Q: What surface of the target does the binder cover?

A: A patch of strands, helix and adjoining loops on a bacterial protein with a HicB-like antitoxin domain. The complexes discussed here are computer models, so every binding outcome is a prediction rather than a measurement.

Q: The target sequence is MAAKKIATQRYNIIYRPEPEGGFTVLVPSLPGCITWGKTLPEAKKMAIEAIRLYIETLQEAGEAAPQDAEVLASSVDVPVVSNKNNRKPALSHA

The starting binder is an antibody Fv, with its heavy chain (HC) and light chain (LC) each numbered sequentially: VH: EVQLQESGPGLVKPGGSLSLSCAASGFDFGHYSMSWVRQTPERGLEWVAYISHDGRESYAPSTVKGRFTVSRDNAKNTLYLQMNSLTSEDTAVYYCAASALGFPSGLKYWGQGTLVTVSS VL: DIQMTQSPASLSASVGDRVTITCRASENVRVWLAWYQQKPGKSPKLLVYNARRLAEGVPSRFSGSGSGTDFSLTISSLQPEDFATYYCQHYYDFPYTFGSGTKLEIK

In silico complex, binder last:
């Protein structure tokens, strides 16, 4: 049996913590590719598997996969009019 | 057993409002995206609302945008559709439908549908 | 918006026939296309997703093919229970849209 050629491709992901626990993972360059995991390592594992299947499904059909661009991510705090403190979880890196 | 059950049929005058609900059981509702799809014999199937599993993203086509608002309550396993400024063109059978997380895979589970009639 | 053009609008065929229904997207939807079957008085049922994958419990006589803009659903040996209306739908980008349907009648 012939060994498959493996090429590593980069895809940027965004973790979104959920109030009830766990992390939703978004893959901006792959529309509709959304996963979830209970911990960050699990969420990353789930994202890798979903991305792989997404790309393989495109390849089976002879379709080109979307390309990811290099991105820089950051956060800003913006004052807004409010009567209450506004607190958000911040997960800006994995 | 998976079940999606829309609220019972509704009759509304033009310009009026109606709120639909969809009760879900038999699957992990909070990890499914949800949609509303309507159907008439003349126009067939029309997708009218989408909401992500956590409720943070929603979308509706231009035909109903601004008039229809989708929401969900994951603690109650319930999907909602608020329909405002209704016209006779909104008369249809309305289905709720579900798609699992992962990658795009179509609408796996469907409710039985509920008739909404907009008539004087 | 991406338009889904489905043909034919109706089709009569005999039990045992091979039938093919087509769906054309106005823009490239890659593989993000599903086929649904709907019998009178019932809700739609997912048959095929991602252009060619059979949904759970769907008989192997159903198959999907295509990518990009041109897609087809084939029933290799038509059975009496296959009398229904068939719809395609893309889910590549919002808004998601359906084809107008193909009514399959058994002759």
């Amino acid at each position: 049996m012939a060994a498959k050629k493996i090429a590593t491709q980069r895809y940027n992901i965004i973790y979104r913590p959920e109030p009830e626990g766990g992390f939703t993972v978004l893959v901006p360059s792959l529309p509709g590719c959304i996963t979830w995991g209970k911990t960050l390592p699990e969420a990353k594992k789930m994202a890798i598997e979903a991305i792989r299947l997404y790309i393989e499904t495109l390849q089976e059909a002879g379709e080109a996969a979307p390309q990811d661009a290099e991105v820089l991510a950051s956060s800003v705090d913006v004052p807004v009019v409010s009567n209450k403190n506004n607190r958000k979880p911040a997960l800006s890196h994995a | 057993e998976v079940q999606l059950q829309e609220s019972g049929p509704g009759l509304v005058k033009p310009g009026g409002s109606l709120s639909l609900s969809c009760a879900a059981s038999g699957f992990d509702f909070g990890h499914y995206s949800m949609s509303w799809v309507r159907q008439t014999p003349e126009r067939g199937l029309e997708w009218v609302a989408y909401i992500s599993h956590d409720g943070r993203e929603s979308y509706a086509p231009s035909t109903v945008k601004g008039r229809f608002t989708v929401s969900r309550d994951n603690a109650k396993n319930t999907l909602y559709l608020q329909m405002n400024s209704l016209t006779s063109e909104d008369t249809a059978v309305y289905y709720c439908a579900a798609s699992a997380l992962g990658f795009p895979s179509g609408l796996k589970y469907w409710g039985q549908g509920t008739l909404v009639t907009v008539s004087s | 918006d991406i338009q889904m053009t489905q043909s034919p609008a109706s089709l009569s065929a005999s039990v045992g026939d091979r039938v093919t229904i087509t769906c054309r997207a106005s823009e490239n939807v890659r593989v993000w296309l599903a086929w649904y079957q709907q019998k009178p008085g019932k809700s739609p049922k997912l048959l095929v997703y991602n252009a060619r994958r059979l949904a759970e419990g769907v008989p192997s006589r159903f198959s999907g093919s295509g990518s990009g803009t041109d897609f087809s659903l084939t029933i290799s040996s038509l059975q009496p229970e296959d009398f229904a209306t068939y719809y395609c739908q893309h889910y590549y980008d919002f808004p998601y849209t359906f084809g107008s349907g193909t009514k399959l009648e058994i002759k």

Each design mutates the best one so far, the template, which is initially this Fv. Any binding penalty from LC W32M, in CDR-L1?

A: Yes, a penalty is predicted. Neither the starting Fv nor this design settles into a reliable pose, so contacts cannot explain the cost of trading the aromatic ring for a flexible methionine. The tryptophan stays.

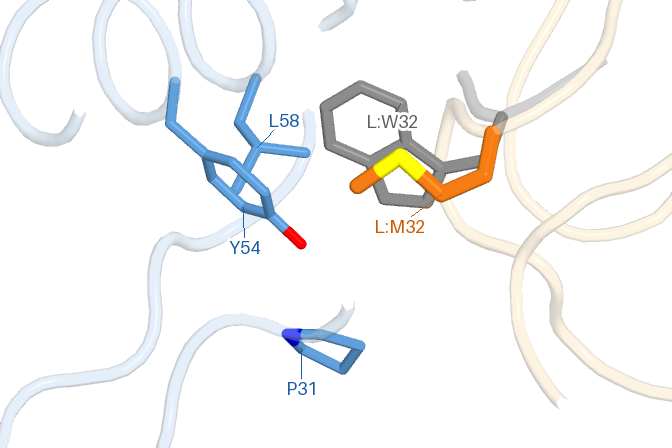
LC W32M near target P31, Y54 and L58, with the old side chain in gray, the new one in orange and target residues in blue. Only one of the repeated predictions is pictured each time, with dashes for its possible hydrogen bonds; only those that persist from model to model count as bonds in the text.

Q: If HC D54S were made in CDR-H2, would you call the result a stronger or weaker binder?

A: Stronger, by prediction. The Fv now has a credible pose, with the serine just brushing target R16, E18 and E20. Two of these are acidic, so removing the aspartate may relieve charge repulsion. This design becomes the template.

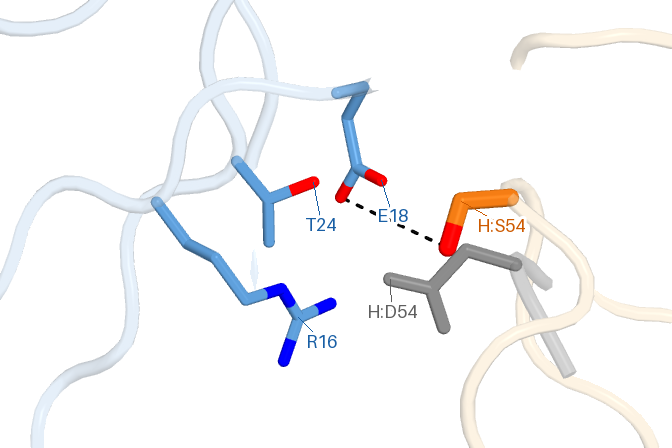
HC D54S beside target R16, E18 and T24.

Q: How would you characterise the impact of HC S33R, in CDR-H1, on the bound state?

A: The modelled bound state is greatly stabilised. The serine makes no lasting contact, whereas the arginine hydrogen bonds to the backbone of target G32. Its length probably lets it reach a loop that serine cannot. The template now carries HC D54S+S33R.

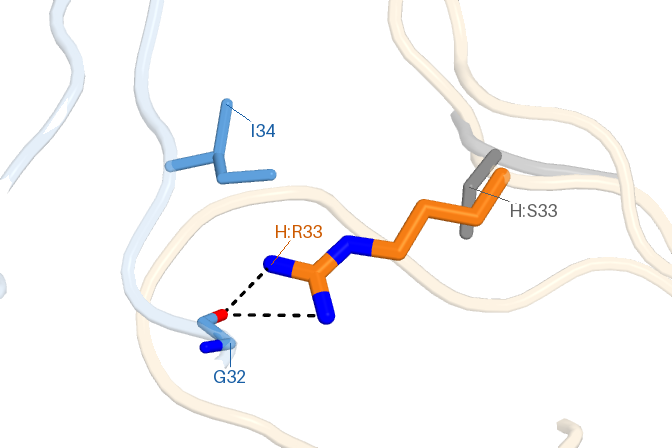
HC S33R with target G32 and I34.

Q: Does the LC R30K variant outperform the template at binding?

A: No, they are predicted to perform alike. The arginine in CDR-L1 only grazes target L58 and E63, and the lysine rests more firmly against them. Both side chains are long and positive, which may make them interchangeable here. The template keeps arginine.

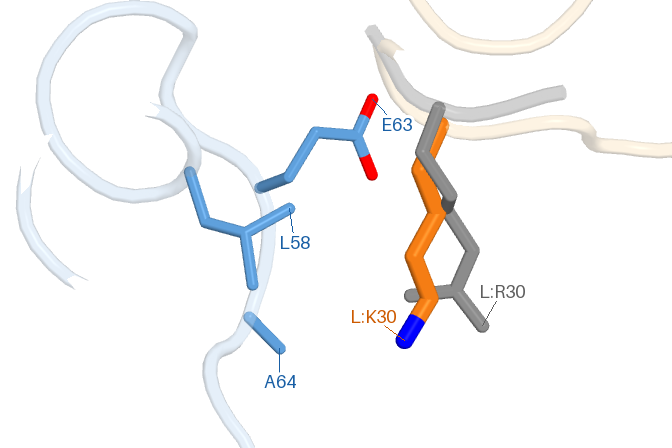
LC R30K near target L58, E63 and A64.

Q: Any binding penalty from LC W32G?

A: Yes, a large predicted penalty. In the current template the tryptophan lies against Y54 and L58 of the target helix, and with glycine no dependable pose remains. Together with the earlier methionine result, this suggests that the hydrophobic patch needs a broad ring to cover it.

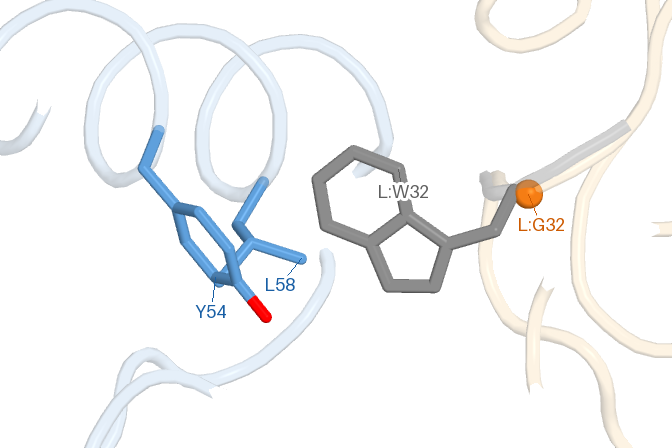
LC W32G facing target Y54 and L58.

Q: Would HC H31K, in CDR-H1, give a stronger or weaker binder?

A: Neither; predicted binding is comparable to before. Histidine and lysine both lean on target W36, and LC R30 picks up packing against target L58 without any clear benefit. The lysine's carbon chain seems an adequate substitute for the ring, but the template is unchanged.

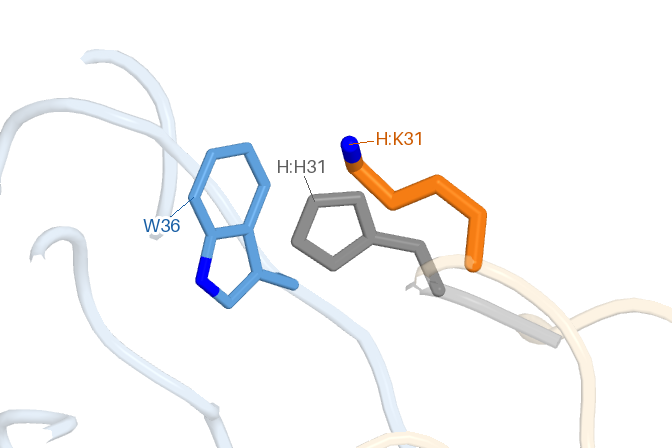
HC H31K next to target W36.

Q: What does HC G102A, in CDR-H3, do to the bound state?

A: It strongly destabilises it in the model. The glycine's backbone hydrogen bonds to the backbone of target I34, and alanine keeps that bond, so the contacts alone do not explain the loss. Even a methyl group may crowd this close approach, or the loop may need a conformation that glycine adopts most easily.

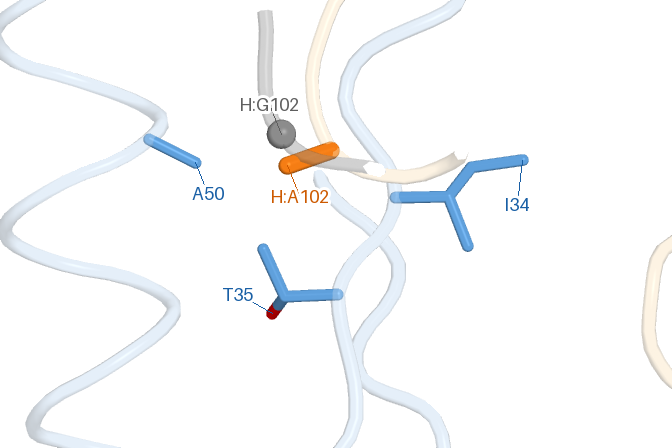
HC G102A with target I34, T35 and A50.

Q: Does HC G102L bind better than the template?

A: No, it is predicted to underperform by a wide margin. The glycine design has its backbone bond to target I34, while the leucine design has no trustworthy pose. Leucine is hydrophobic like several nearby target residues, but there is probably no room for it.

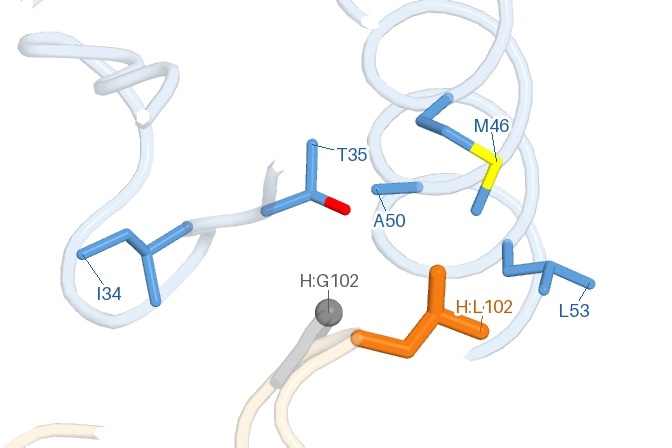
HC G102L among target I34, T35, M46, A50 and L53.

Q: Is there a binding penalty from HC G102E?

A: Yes, a heavy one is predicted. Again the pose that bonds to target I34 gives way to an uncertain one. Small, bulky and charged replacements all fare badly, which points to the presence of any side chain as the problem. The glycine stays.

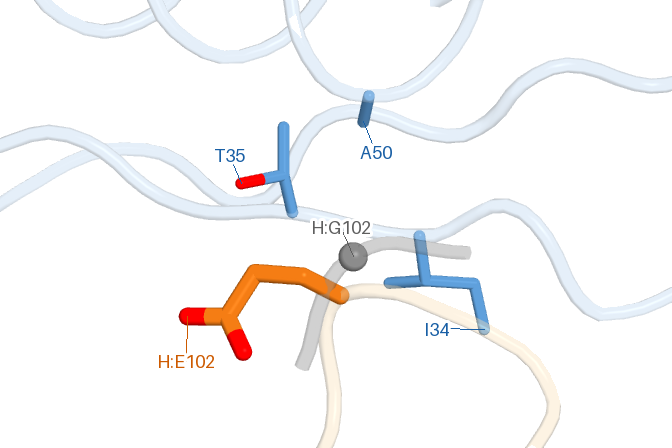
HC G102E near target I34, T35 and A50.

Q: With HC E57D in CDR-H2, would you call the binder stronger or weaker?

A: Neither; it is expected to bind much as before. Both acids form a salt bridge with target R16, whose long, flexible side chain can presumably adjust to the shorter partner. The template retains glutamate.

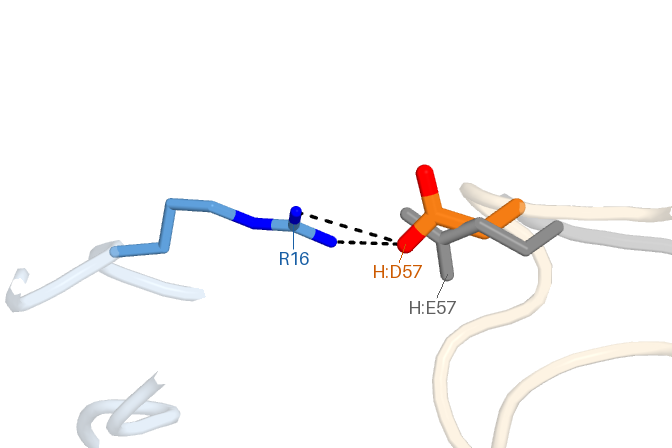
HC E57D opposite target R16.

Q: How would you describe the effect of HC S54L on the bound state?

A: The modelled bound state is essentially unaltered. In the current template the serine hydrogen bonds to target R16. Leucine gives that up and packs against target E18, while HC H53 gains contact with target W36. These changes may offset each other, and the result fits the idea that losing the aspartate's charge matters more than having serine specifically. Serine remains in the template.

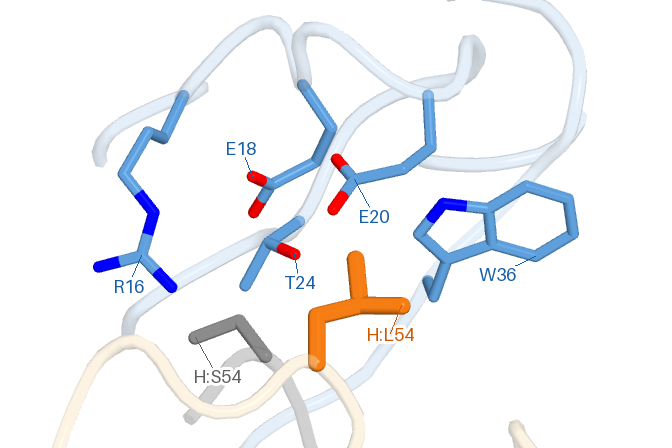
HC S54L with target R16, E18, E20, T24 and W36.

Q: Does the HC P104L variant, in CDR-H3, outperform the template?

A: No, it underperforms in the prediction. Proline and leucine both sit against target G32 and Y54, so the contacts offer no explanation. Proline's ring restricts the backbone and may help hold the loop in its bound shape. It is kept.

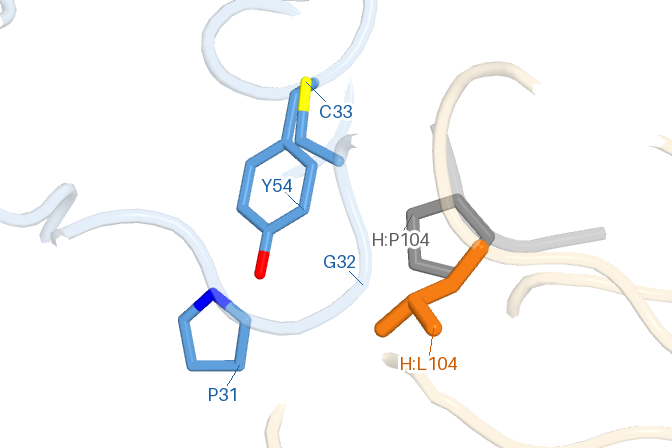
HC P104L beside target P31, G32, C33 and Y54.

Q: Does HC L101Y, in the same loop, carry a binding penalty?

A: Yes, the predicted penalty is large. Leucine nestles against I34 and T35 on a target strand. Tyrosine loses that packing and makes only glancing contact with target W36 and M46. Its longer, rigid ring probably cannot fit where the branched side chain does, so leucine stays.

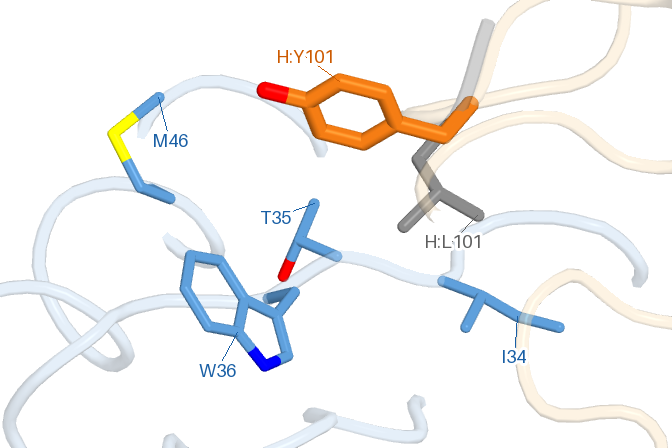
HC L101Y near target I34, T35, W36 and M46.

Q: If HC F103P were made, would the result be a stronger or weaker binder?

A: Stronger, according to the model. Phenylalanine contacts L53 and Y54 of the target helix, and proline keeps both while adding target A50. The compact ring may sit closer to the helix, and it may also stiffen CDR-H3. This mutation joins the template.

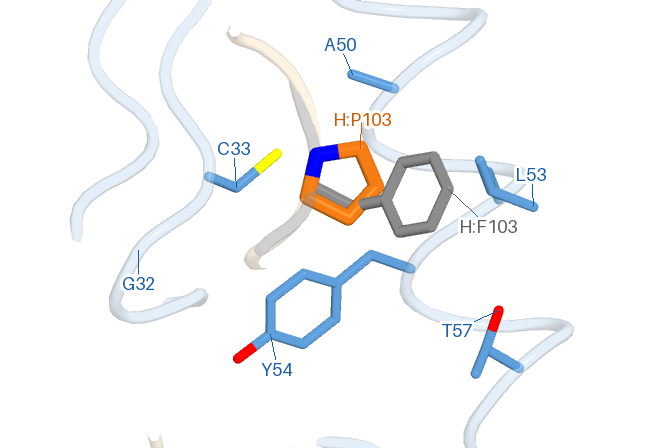
HC F103P facing target A50, L53, Y54 and T57.

Q: What is the impact of LC V29I, in CDR-L1, on the bound state?

A: It is predicted to be about the same. Neither valine nor isoleucine makes a persistent contact with the target, so the extra carbon apparently has little to act on. The template keeps valine.

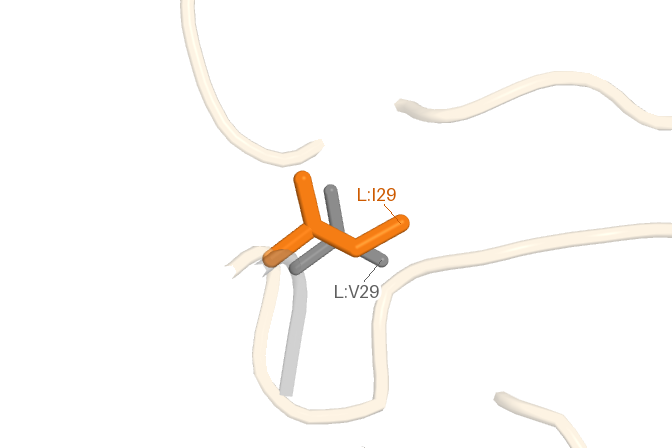
LC V29I, with no target residue close enough to be drawn.

Q: Which design is best overall?

A: The one carrying HC D54S+S33R+F103P. It is predicted to bind far better than the starting Fv, although confidence in its modelled interface is only moderate. Its sequence is VH: EVQLQESGPGLVKPGGSLSLSCAASGFDFGHYRMSWVRQTPERGLEWVAYISHSGRESYAPSTVKGRFTVSRDNAKNTLYLQMNSLTSEDTAVYYCAASALGPPSGLKYWGQGTLVTVSS VL: DIQMTQSPASLSASVGDRVTITCRASENVRVWLAWYQQKPGKSPKLLVYNARRLAEGVPSRFSGSGSGTDFSLTISSLQPEDFATYYCQHYYDFPYTFGSGTKLEIK

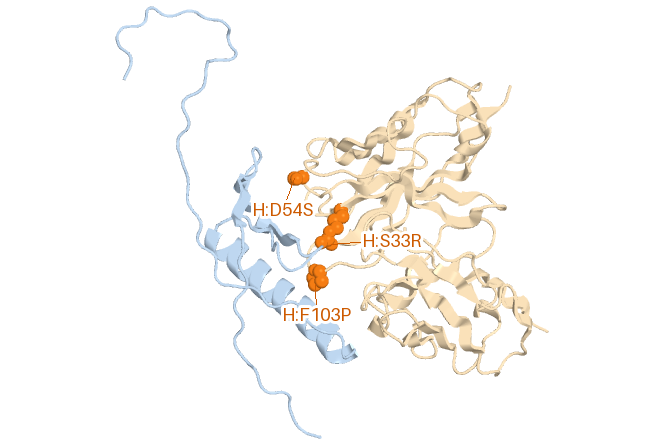
The whole final complex, with the target in pale blue, the binder in pale orange and side chains that differ from the start as orange spheres.

Q: So what does this target want from a binder?

A: The predictions favor a compact CDR-H3 fitted against the target's strand and helix. That means leucine at HC 101 on target I34 and T35, glycine at HC 102 bonding to the target I34 backbone, and prolines at HC 103 and 104, both touching target Y54. Alongside, they favor the long arginine at HC 33, which reaches the target G32 backbone, and the broad tryptophan at LC 32, which covers target Y54 and L58.

Around that core there is more freedom. HC 54 does well with an uncharged residue, HC 57 takes either acid opposite target R16, and HC 31 and LC 30 accept lysine. The model also shows salt bridges from HC R56 to target E18 and from LC R53 to target E60, but no mutation tests their importance.

The predictions argue against a side chain at HC 102, tyrosine at HC 101, leucine at HC 104, a smaller residue at LC 32, and aspartate at HC 54 near the target's glutamates.